# Editing a nanobody against a Geminicoccus response regulator

The target is a response regulator from Geminicoccus, possibly a single domain of the full protein.

Target sequence: MRRVLLVEDETLVALLLEDMLDDLGFEVVEVASQLETALDLVERVAFDVAVLDVNLGGYIRSFPVADRLRLRGIPFIFATGHERSGLAIAYPGTPVVQKPFRRDELSEALQRALAKNRS

Starting nanobody (VHH): QVQLVESGGGLVQAGGSLRLSCAASGFTSDIRIDAWFRRAPGKEREFVAYIRIKKGKIEYTDSVKGRFTISRDHAKNTVSLQMNSLRPEDTAVYYCAKLVWEGDEGSVYWGQGTRVTVSA

The predicted pose of the binder on its target:
Amino acid sequence: MRRVLLVEDETLVALLLEDMLDDLGFEVVEVASQLETALDLVERVAFDVAVLDVNLGGYIRSFPVADRLRLRGIPFIFATGHERSGLAIAYPGTPVVQKPFRRDELSEALQRALAKNRS
Amino acid sequence: QVQLVESGGGLVQAGGSLRLSCAASGFTSDIRIDAWFRRAPGKEREFVAYIRIKKGKIEYTDSVKGRFTISRDHAKNTVSLQMNSLRPEDTAVYYCAKLVWEGDEGSVYWGQGTRVTVSA
């Protein structure tokens, strides 16, 4: 069973992603809607992969969470409306799924992120 | 031609009750989540309650816990919001929403809204 930390500030988007993740066999163990909460959860909660929206509202970005996950060797993906090419430069090799989300694309991104972390 | 139509809104005195309903037609897709949102005058739309149909999980925003109850009639694909102990701050247009899968794509459908006014 793969445990997911979900970082997303919009309730409907979080509900959609959580439903998709459940159908794909993942367990969403925590949902964080704010940057500070997400950073705290990365340190306190056990999980196998994270799903991050880039924008958390009010011009707040999730990049500090992504940087912390990278330092800790925890795989993650971006699930966002943000332009994919900008993320490929800042976070090379990190899968990105763009809105509107598709279940097959989410599955592929998660498989890639988890496979990359094998060793 | 998917349609969501809310009903049951109106004017009520503080402490009163209303029951909102959301009728759905034209859905051929896999409905996953029923939700209620509201928009108070001059404010952004905010979450009120949802129900995850598959697992039956229900959540409410903190300000309505213990006062509002979401329920679903599975046979008719209708969702209701029983609103008790209403307060003036509950005054808003209430919208139902359904999150559905259309193949592998997730979609959100919105109703047109029903007005609830709670007088002091």
């Amino acid at each position: 069973m793969r445990r997911v930390l979900l970082v997303e500030d919009e309730t409907l988007v979080a509900l959609l992603l959580e439903d998709m993740l459940d159908d794909l066999g993942f367990e969403v163990v925590e949902v964080a809607s704010q940057l500070e909460t997400a950073l705290d959860l990365v340190e306190r909660v056990a999980f196998d992969v994270a799903v991050l929206d880039v924008n958390l509202g009010g011009y707040i970005r999730s990049f500090p969470v992504a940087d912390r996950l990278r330092l800790r060797g925890i795989p993650f993906i971006f699930a966002t409306g943000h332009e994919r090419s900008g993320l490929a430069i800042a976070y090379p090799g990190t899968p990105v799924v763009q809105k509107p989300f598709r279940r097959d694309e989410l599955s592929e991104a998660l498989q890639r992120a988890l496979a990359k972390n094998r060793s | 031609q998917v349609q969501l139509v809310e009903s049951g809104g109106g004017l009520v005195q503080a402490g009163g009750s209303l029951r909102l309903s959301c009728a759905a037609s034209g859905f051929t897709s896999d409905i996953r989540i029923d939700a209620w949102f509201r928009r108070a005058p001059g404010k952004e739309r905010e979450f009120v309650a949802y129900i995850r149909i598959k697992k039956g999980k229900i959540e409410y925003t903190d300000s309505v816990k213990g006062r509002f109850t979401i329920s679903r009639d599975h046979a008719k694909n209708t969702v209701s919001l029983q609103m008790n102990s209403l307060r003036p701050e509950d005054t808003a247009v209430y919208y139902c929403a359904k999150l559905v899968w259309e193949g592998d794509e997730g979609s959100v459908y919105w109703g047109q809204g029903t007005r609830v006014t709670v007088s002091a």

The target site combines a largely hydrophobic helical patch (Thr11, Leu12, Leu15, Leu16, Met20), an acidic stretch (Glu18, Asp19, Asp22, Asp23), and a loop running into a helix (Pro100 to Asp104). Numbering is sequential along each chain and follows no antibody scheme.

Every structure and every effect on binding here is a computational prediction, with nothing measured. Each variant is made from, and compared with, the baseline: the best design so far.

## Variant 1: W101D

W101D, in CDR3, is strongly disfavored by the calculation. The binder's Trp101 lies against target Asp19, Met20, Asp23 and Arg103, whereas aspartate makes only a salt bridge to Arg103. The backbone hydrogen bond between binder Gly106 and target Phe101 also goes. A carboxylate probably suits this partly hydrophobic, partly acidic spot poorly.

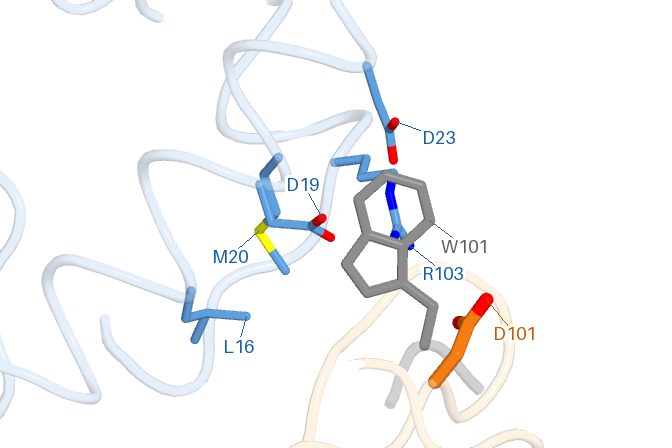
W101D, with the old side chain gray, the new one orange, and target residues including Asp19, Met20 and Arg103 blue. These views use one predicted model apiece and draw its polar contacts as dashes; some don't hold up in repeat predictions, and the text doesn't count them.

## Variant 2: W101I

The calculation favors W101I, which becomes the baseline. Isoleucine keeps only the packing against target Met20, while binder Arg32 now sits near the like-charged target Arg103. A compact hydrophobic group on Met20 seems sufficient, and may fit more easily than the broad indole.

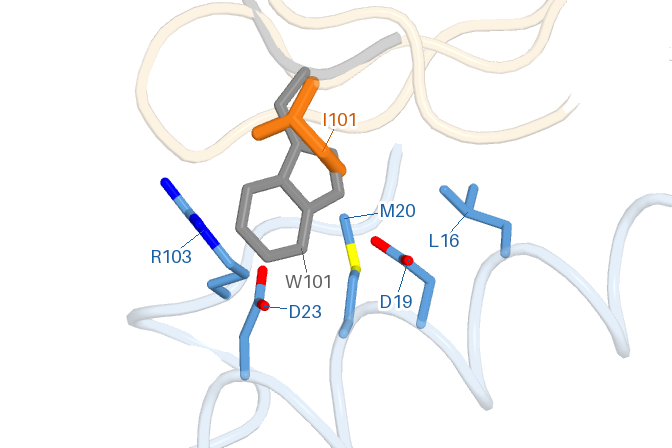
W101I beside target Leu16, Met20 and Arg103.

## Variant 3: R32K, Y50V, D104Y

Together, R32K, Y50V and D104Y are strongly disfavored, and no reliable binding pose emerges. In the baseline, Arg32 (CDR1) forms salt bridges with target Asp19 and Asp23, Tyr50 (CDR2) covers target Leu15, and binder Asp104 (CDR3) pairs with target Arg103. The damage cannot be assigned to any one edit.

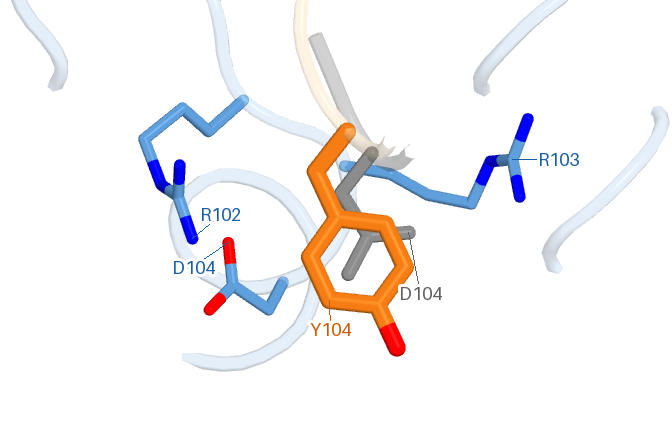
D104Y with target Arg102, Arg103 and Asp104.

## Variant 4: Y50W, D104Y

The pair Y50W and D104Y is also heavily disfavored. Binder Trp50 still covers target Leu15. Tyr104 keeps the backbone hydrogen bond to target Arg103 but loses the salt bridge, and binder Glu105 leaves target Pro100. The lost charge pair may outweigh any relief from repulsion by the target's Asp104, though the bulkier Trp50 could contribute.

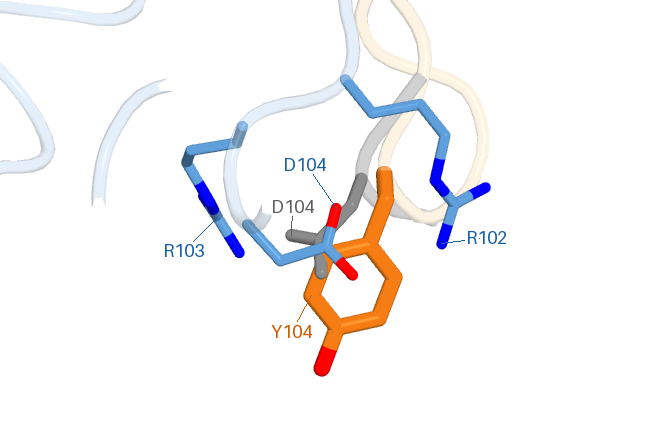
D104Y against the target segment from Arg102 to Asp104.

## Variant 5: A97W, D104H, G106F

The calculation strongly disfavors the CDR3 edits A97W, D104H and G106F. Trp97 reaches target Leu12 and Leu15, and Phe106 trades glycine's backbone bond to target Phe101 for packing on Leu16, Asp19 and Met20. Meanwhile His104 has no stable partner, binder Leu99 leaves Leu12 and Leu15, and Ile101 leaves Met20. The new rings appear to displace existing contacts.

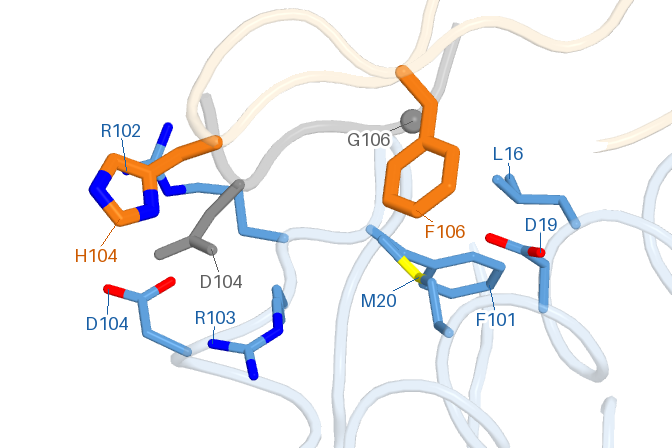
D104H and G106F with target Leu16, Met20, Phe101 and Arg103.

## Variant 6: R32G, Y50F, D104S

R32G with Y50F and D104S is disfavored by a wide margin, and the nanobody cannot be placed with confidence. The edits remove the tyrosine hydroxyl and the charges that pair with target Asp19, Asp23 and Arg103. Lost charge pairing is a plausible cause, but is not tested separately.

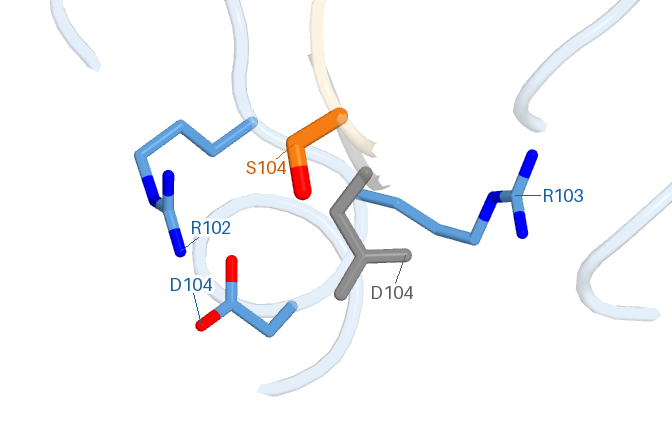
D104S near target Arg102, Arg103 and Asp104.

## Variant 7: L99A, S107N

The CDR3 edits L99A and S107N are favored and join W101I in the baseline. Leu99 spans target Leu12, Leu15 and Leu16, while alanine keeps only Leu16. However, binder Ile33 and Val108 pick up Leu12, and Arg52 picks up Leu15.

Where Ser107 has no lasting contact, Asn107 rests against target Leu16, Pro100 and Phe101 and hydrogen-bonds to the Phe101 backbone. The smaller residue at 99 may let its neighbors settle closer, but either edit could supply the gain.

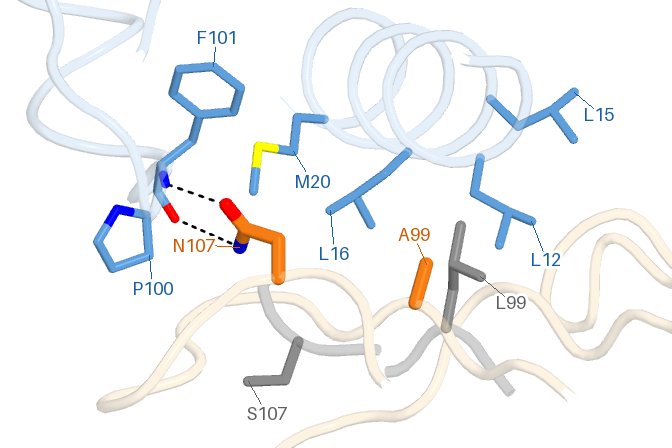
L99A and S107N among target Leu12, Leu15, Leu16, Pro100 and Phe101.

## Variant 8: R32Q

The calculation is about indifferent to R32Q, so the baseline keeps arginine. Glutamine gives up the salt bridges to target Asp19 and Asp23 and only brushes Leu16 and Asp19. Relief from repulsion by target Arg103 may compensate, as may new packing by binder Arg52 and Ala99. The Arg32 salt bridges look dispensable in this baseline.

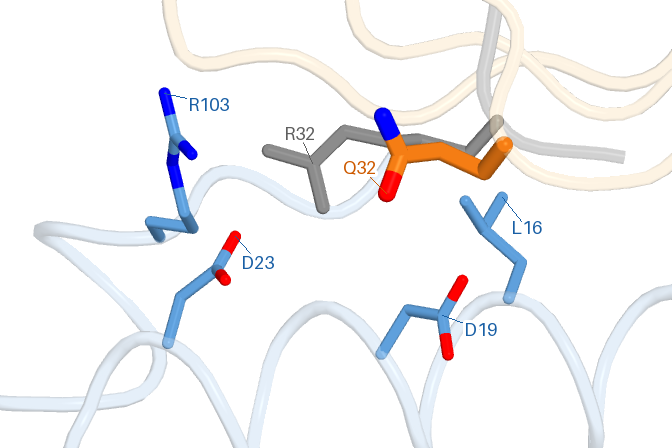
R32Q facing target Leu16, Asp19, Asp23 and Arg103.

## Variant 9: R32K, A97I, I101N

Combining R32K, A97I and I101N is strongly disfavored and yields no dependable pose. Baseline Ile101 packs against target Met20 and Arg103, so polar asparagine may undo a useful hydrophobic contact. Lysine at binder position 32, or extra bulk at 97 beside target Leu12, could also be responsible.

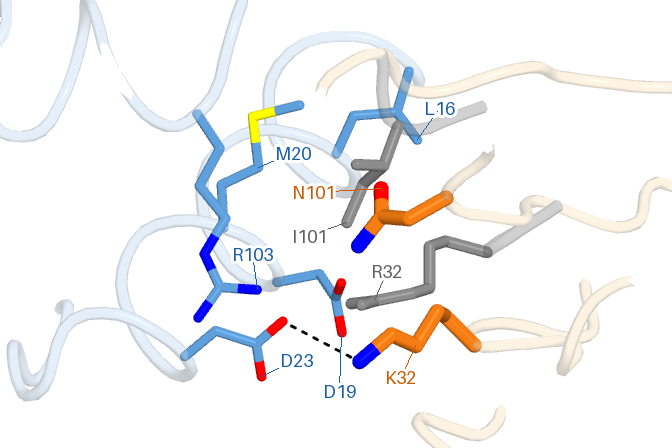
R32K and I101N with target Asp19, Met20, Asp23 and Arg103.

## Variant 10: K54E, E102S

K54E in CDR2 plus E102S in CDR3 is disfavored. In the current baseline, Lys54 pairs with target Asp23, and Glu102 with target Arg102 and Arg103. Glu54 finds no steady partner, Ser102 only grazes the target, and binder Arg52 loses its salt bridge to target Glu18. Poorer charge matching probably explains the decline.

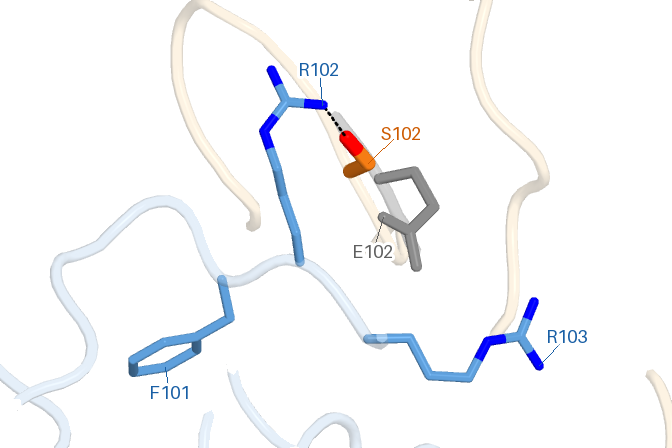
E102S beside target Phe101, Arg102 and Arg103.

## Variant 11: G106I

On its own, G106I is strongly disfavored by the calculation. Gly106 only skims target Pro100 in this baseline, whereas isoleucine packs against target Leu16, Met20 and Phe101 and makes a backbone hydrogen bond with Phe101. These richer contacts do not explain the result. CDR3 may need glycine's small size or backbone freedom.

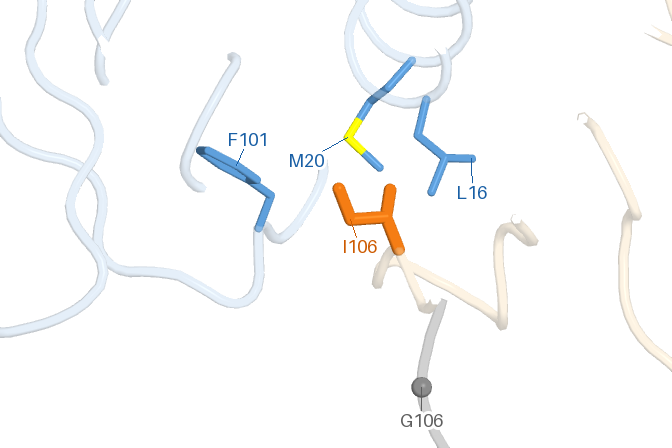
G106I near target Leu16, Met20 and Phe101, with the old binder laid onto the new pose.

## Variant 12: A99Y, V100K

The calculation heavily disfavors A99Y with V100K. Tyr99 keeps target Leu16 and adds Asp19, while Lys100 loses valine's faint contact with Leu16. Binder Ile33, Lys54 and Ile101 let go of target Leu12, Asp23 and Met20, respectively. The large ring may wedge its neighbors away, although the added charge could matter too.

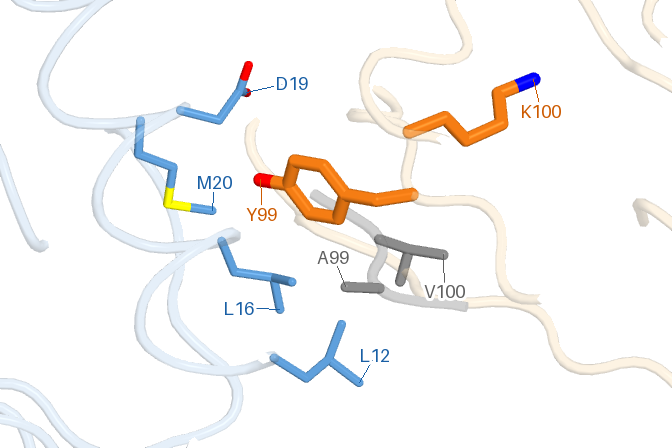
A99Y and V100K with target Leu12, Leu16, Asp19 and Met20.

## Variant 13: E102R, G106R, V108A

As a set, E102R, G106R and V108A are strongly disfavored. The reversal at binder position 102 replaces salt bridges to target Arg102 and Arg103 with a positive charge close to the target's Arg102. Arg106 still only skims target Pro100, and Ala108 retains target Leu12. Repulsion and the loss of glycine are both plausible causes.

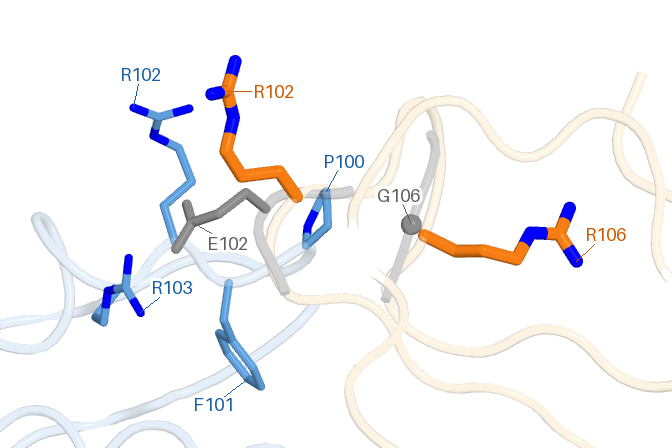
E102R and G106R along target Pro100 to Arg103.

## Variant 14: G106V, N107I

G106V paired with N107I is disfavored by a large margin. Val106 gains target Leu16 and Met20, but Ile107 loses asparagine's packing and its hydrogen bond to target Phe101. Binder Ile33 also shifts from target Leu12 to Leu16. This fits a need for glycine at 106, with a possible further cost from losing the amide.

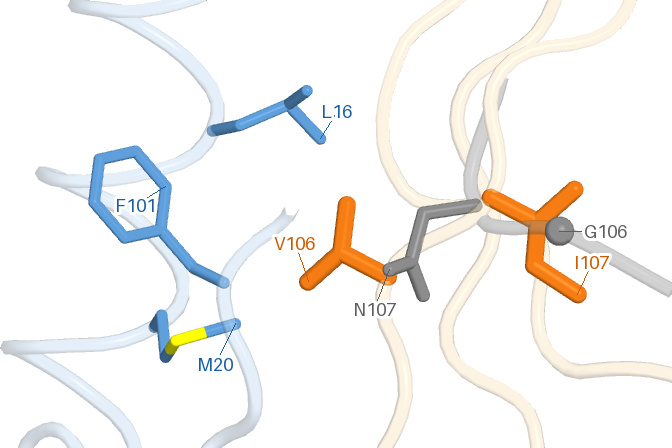
G106V and N107I near target Leu16, Met20 and Phe101, with the old binder superposed on the new pose.

## Variant 15: A35M, A97L

A35M in CDR1 with A97L in CDR3 comes out roughly neutral and is not carried forward. Each alanine scarcely reaches target Leu12. Both replacements pack against it, and Met35 also meets target Thr11. Framework Phe37 and Trp110 lose Leu12, so the variant seems to exchange one hydrophobic cover for another.

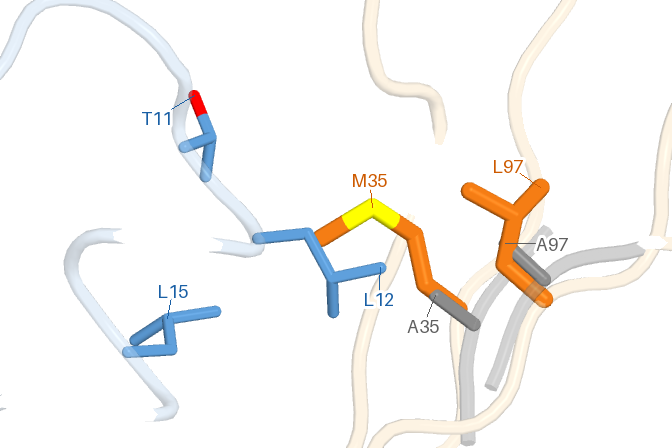
A35M and A97L around target Thr11, Leu12 and Leu15.

## Variant 16: R32Y, V100F

The calculation disfavors R32Y with V100F. Tyr32 lies against target Leu16, Asp19 and Met20 and hydrogen-bonds to Asp23, in place of arginine's salt bridges. Phe100, like valine, hardly meets Leu16. Since R32Q loses the same bridges without clear cost, aromatic bulk at either position is the likelier problem.

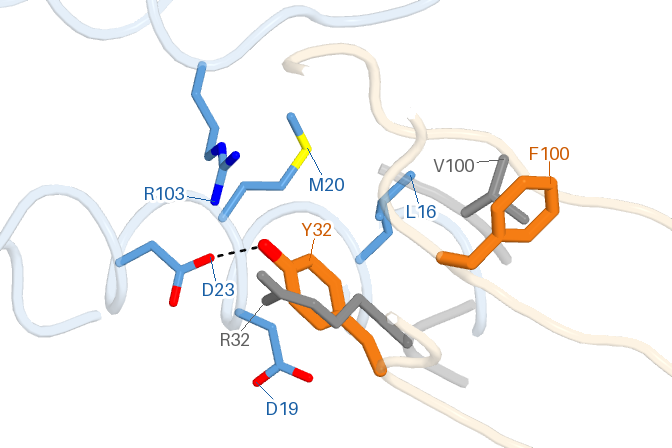
R32Y and V100F with target Leu16, Asp19, Met20 and Asp23.

## Variant 17: S29A, D34L, V100T

S29A and D34L in CDR1, with V100T in CDR3, are favored and enter the baseline. Binder positions 29 and 34 have no stable target contact before or after, and 100 still only brushes target Leu16. Binder Asp104 regains packing on target Arg102. The edited residues' contacts do not explain the gain, which may reflect loop shape.

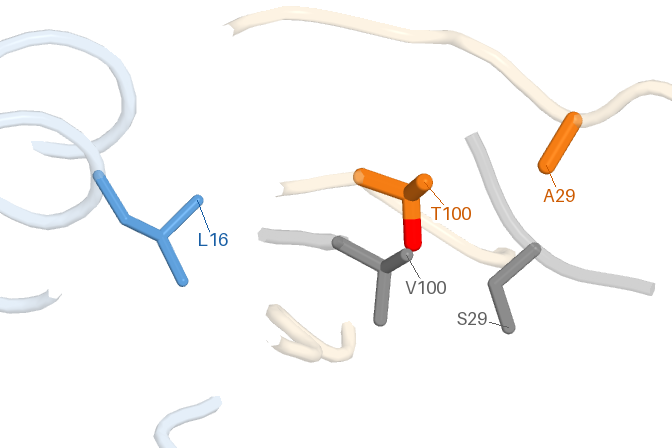
V100T and S29A shown with target Leu16.

## The resulting design

Variant 17 is the best overall, carrying S29A, D34L, L99A, V100T, W101I and S107N. The calculation strongly favors it over the start and predicts its interface with confidence.

Final sequence: QVQLVESGGGLVQAGGSLRLSCAASGFTADIRILAWFRRAPGKEREFVAYIRIKKGKIEYTDSVKGRFTISRDHAKNTVSLQMNSLRPEDTAVYYCAKATIEGDEGNVYWGQGTRVTVSA

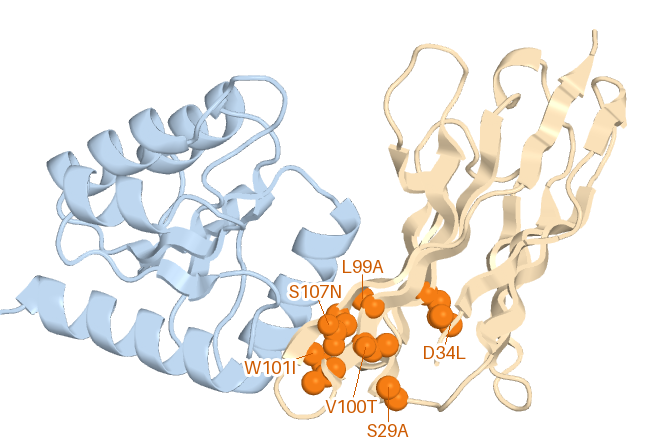
The whole final complex, with the target pale blue, the binder pale orange, and side chains that differ from the start as orange spheres.

## What this target wants from a binder

The predictions favor hydrophobic cover over target Thr11, Leu12, Leu15 and Leu16, supplied by binder Ile33, Phe37, Phe47, Tyr50, Ala99, Val108 and Trp110. At binder position 101, beside target Met20, isoleucine is preferred to tryptophan, and aspartate fares far worse.

Around that patch, they favor complementary charges. Binder Arg52, Lys54 and Lys55 meet the target's acidic stretch, as does Arg32, though glutamine serves about as well there. Acidic CDR3 residues suit target Arg102 and Arg103, with binder Asp104 making both a salt bridge and a backbone hydrogen bond to Arg103.

The favored CDR3 also keeps Gly106, whose backbone bonds to target Phe101, and combines Ala99 with Asn107. The contacts of binder Asn107 and Glu102 do not persist in the final model, so their roles are less certain. Ala29, Leu34 and Thr100 are supported only as a group.

The predictions argue against replacing Gly106, making position 101 polar, removing the acids at 102 and 104, or putting large rings at 32, 99 or 100. Of these warnings, only G106I and W101D rest on single edits. Extra contacts alone do not reliably improve predicted binding, especially when they displace existing ones.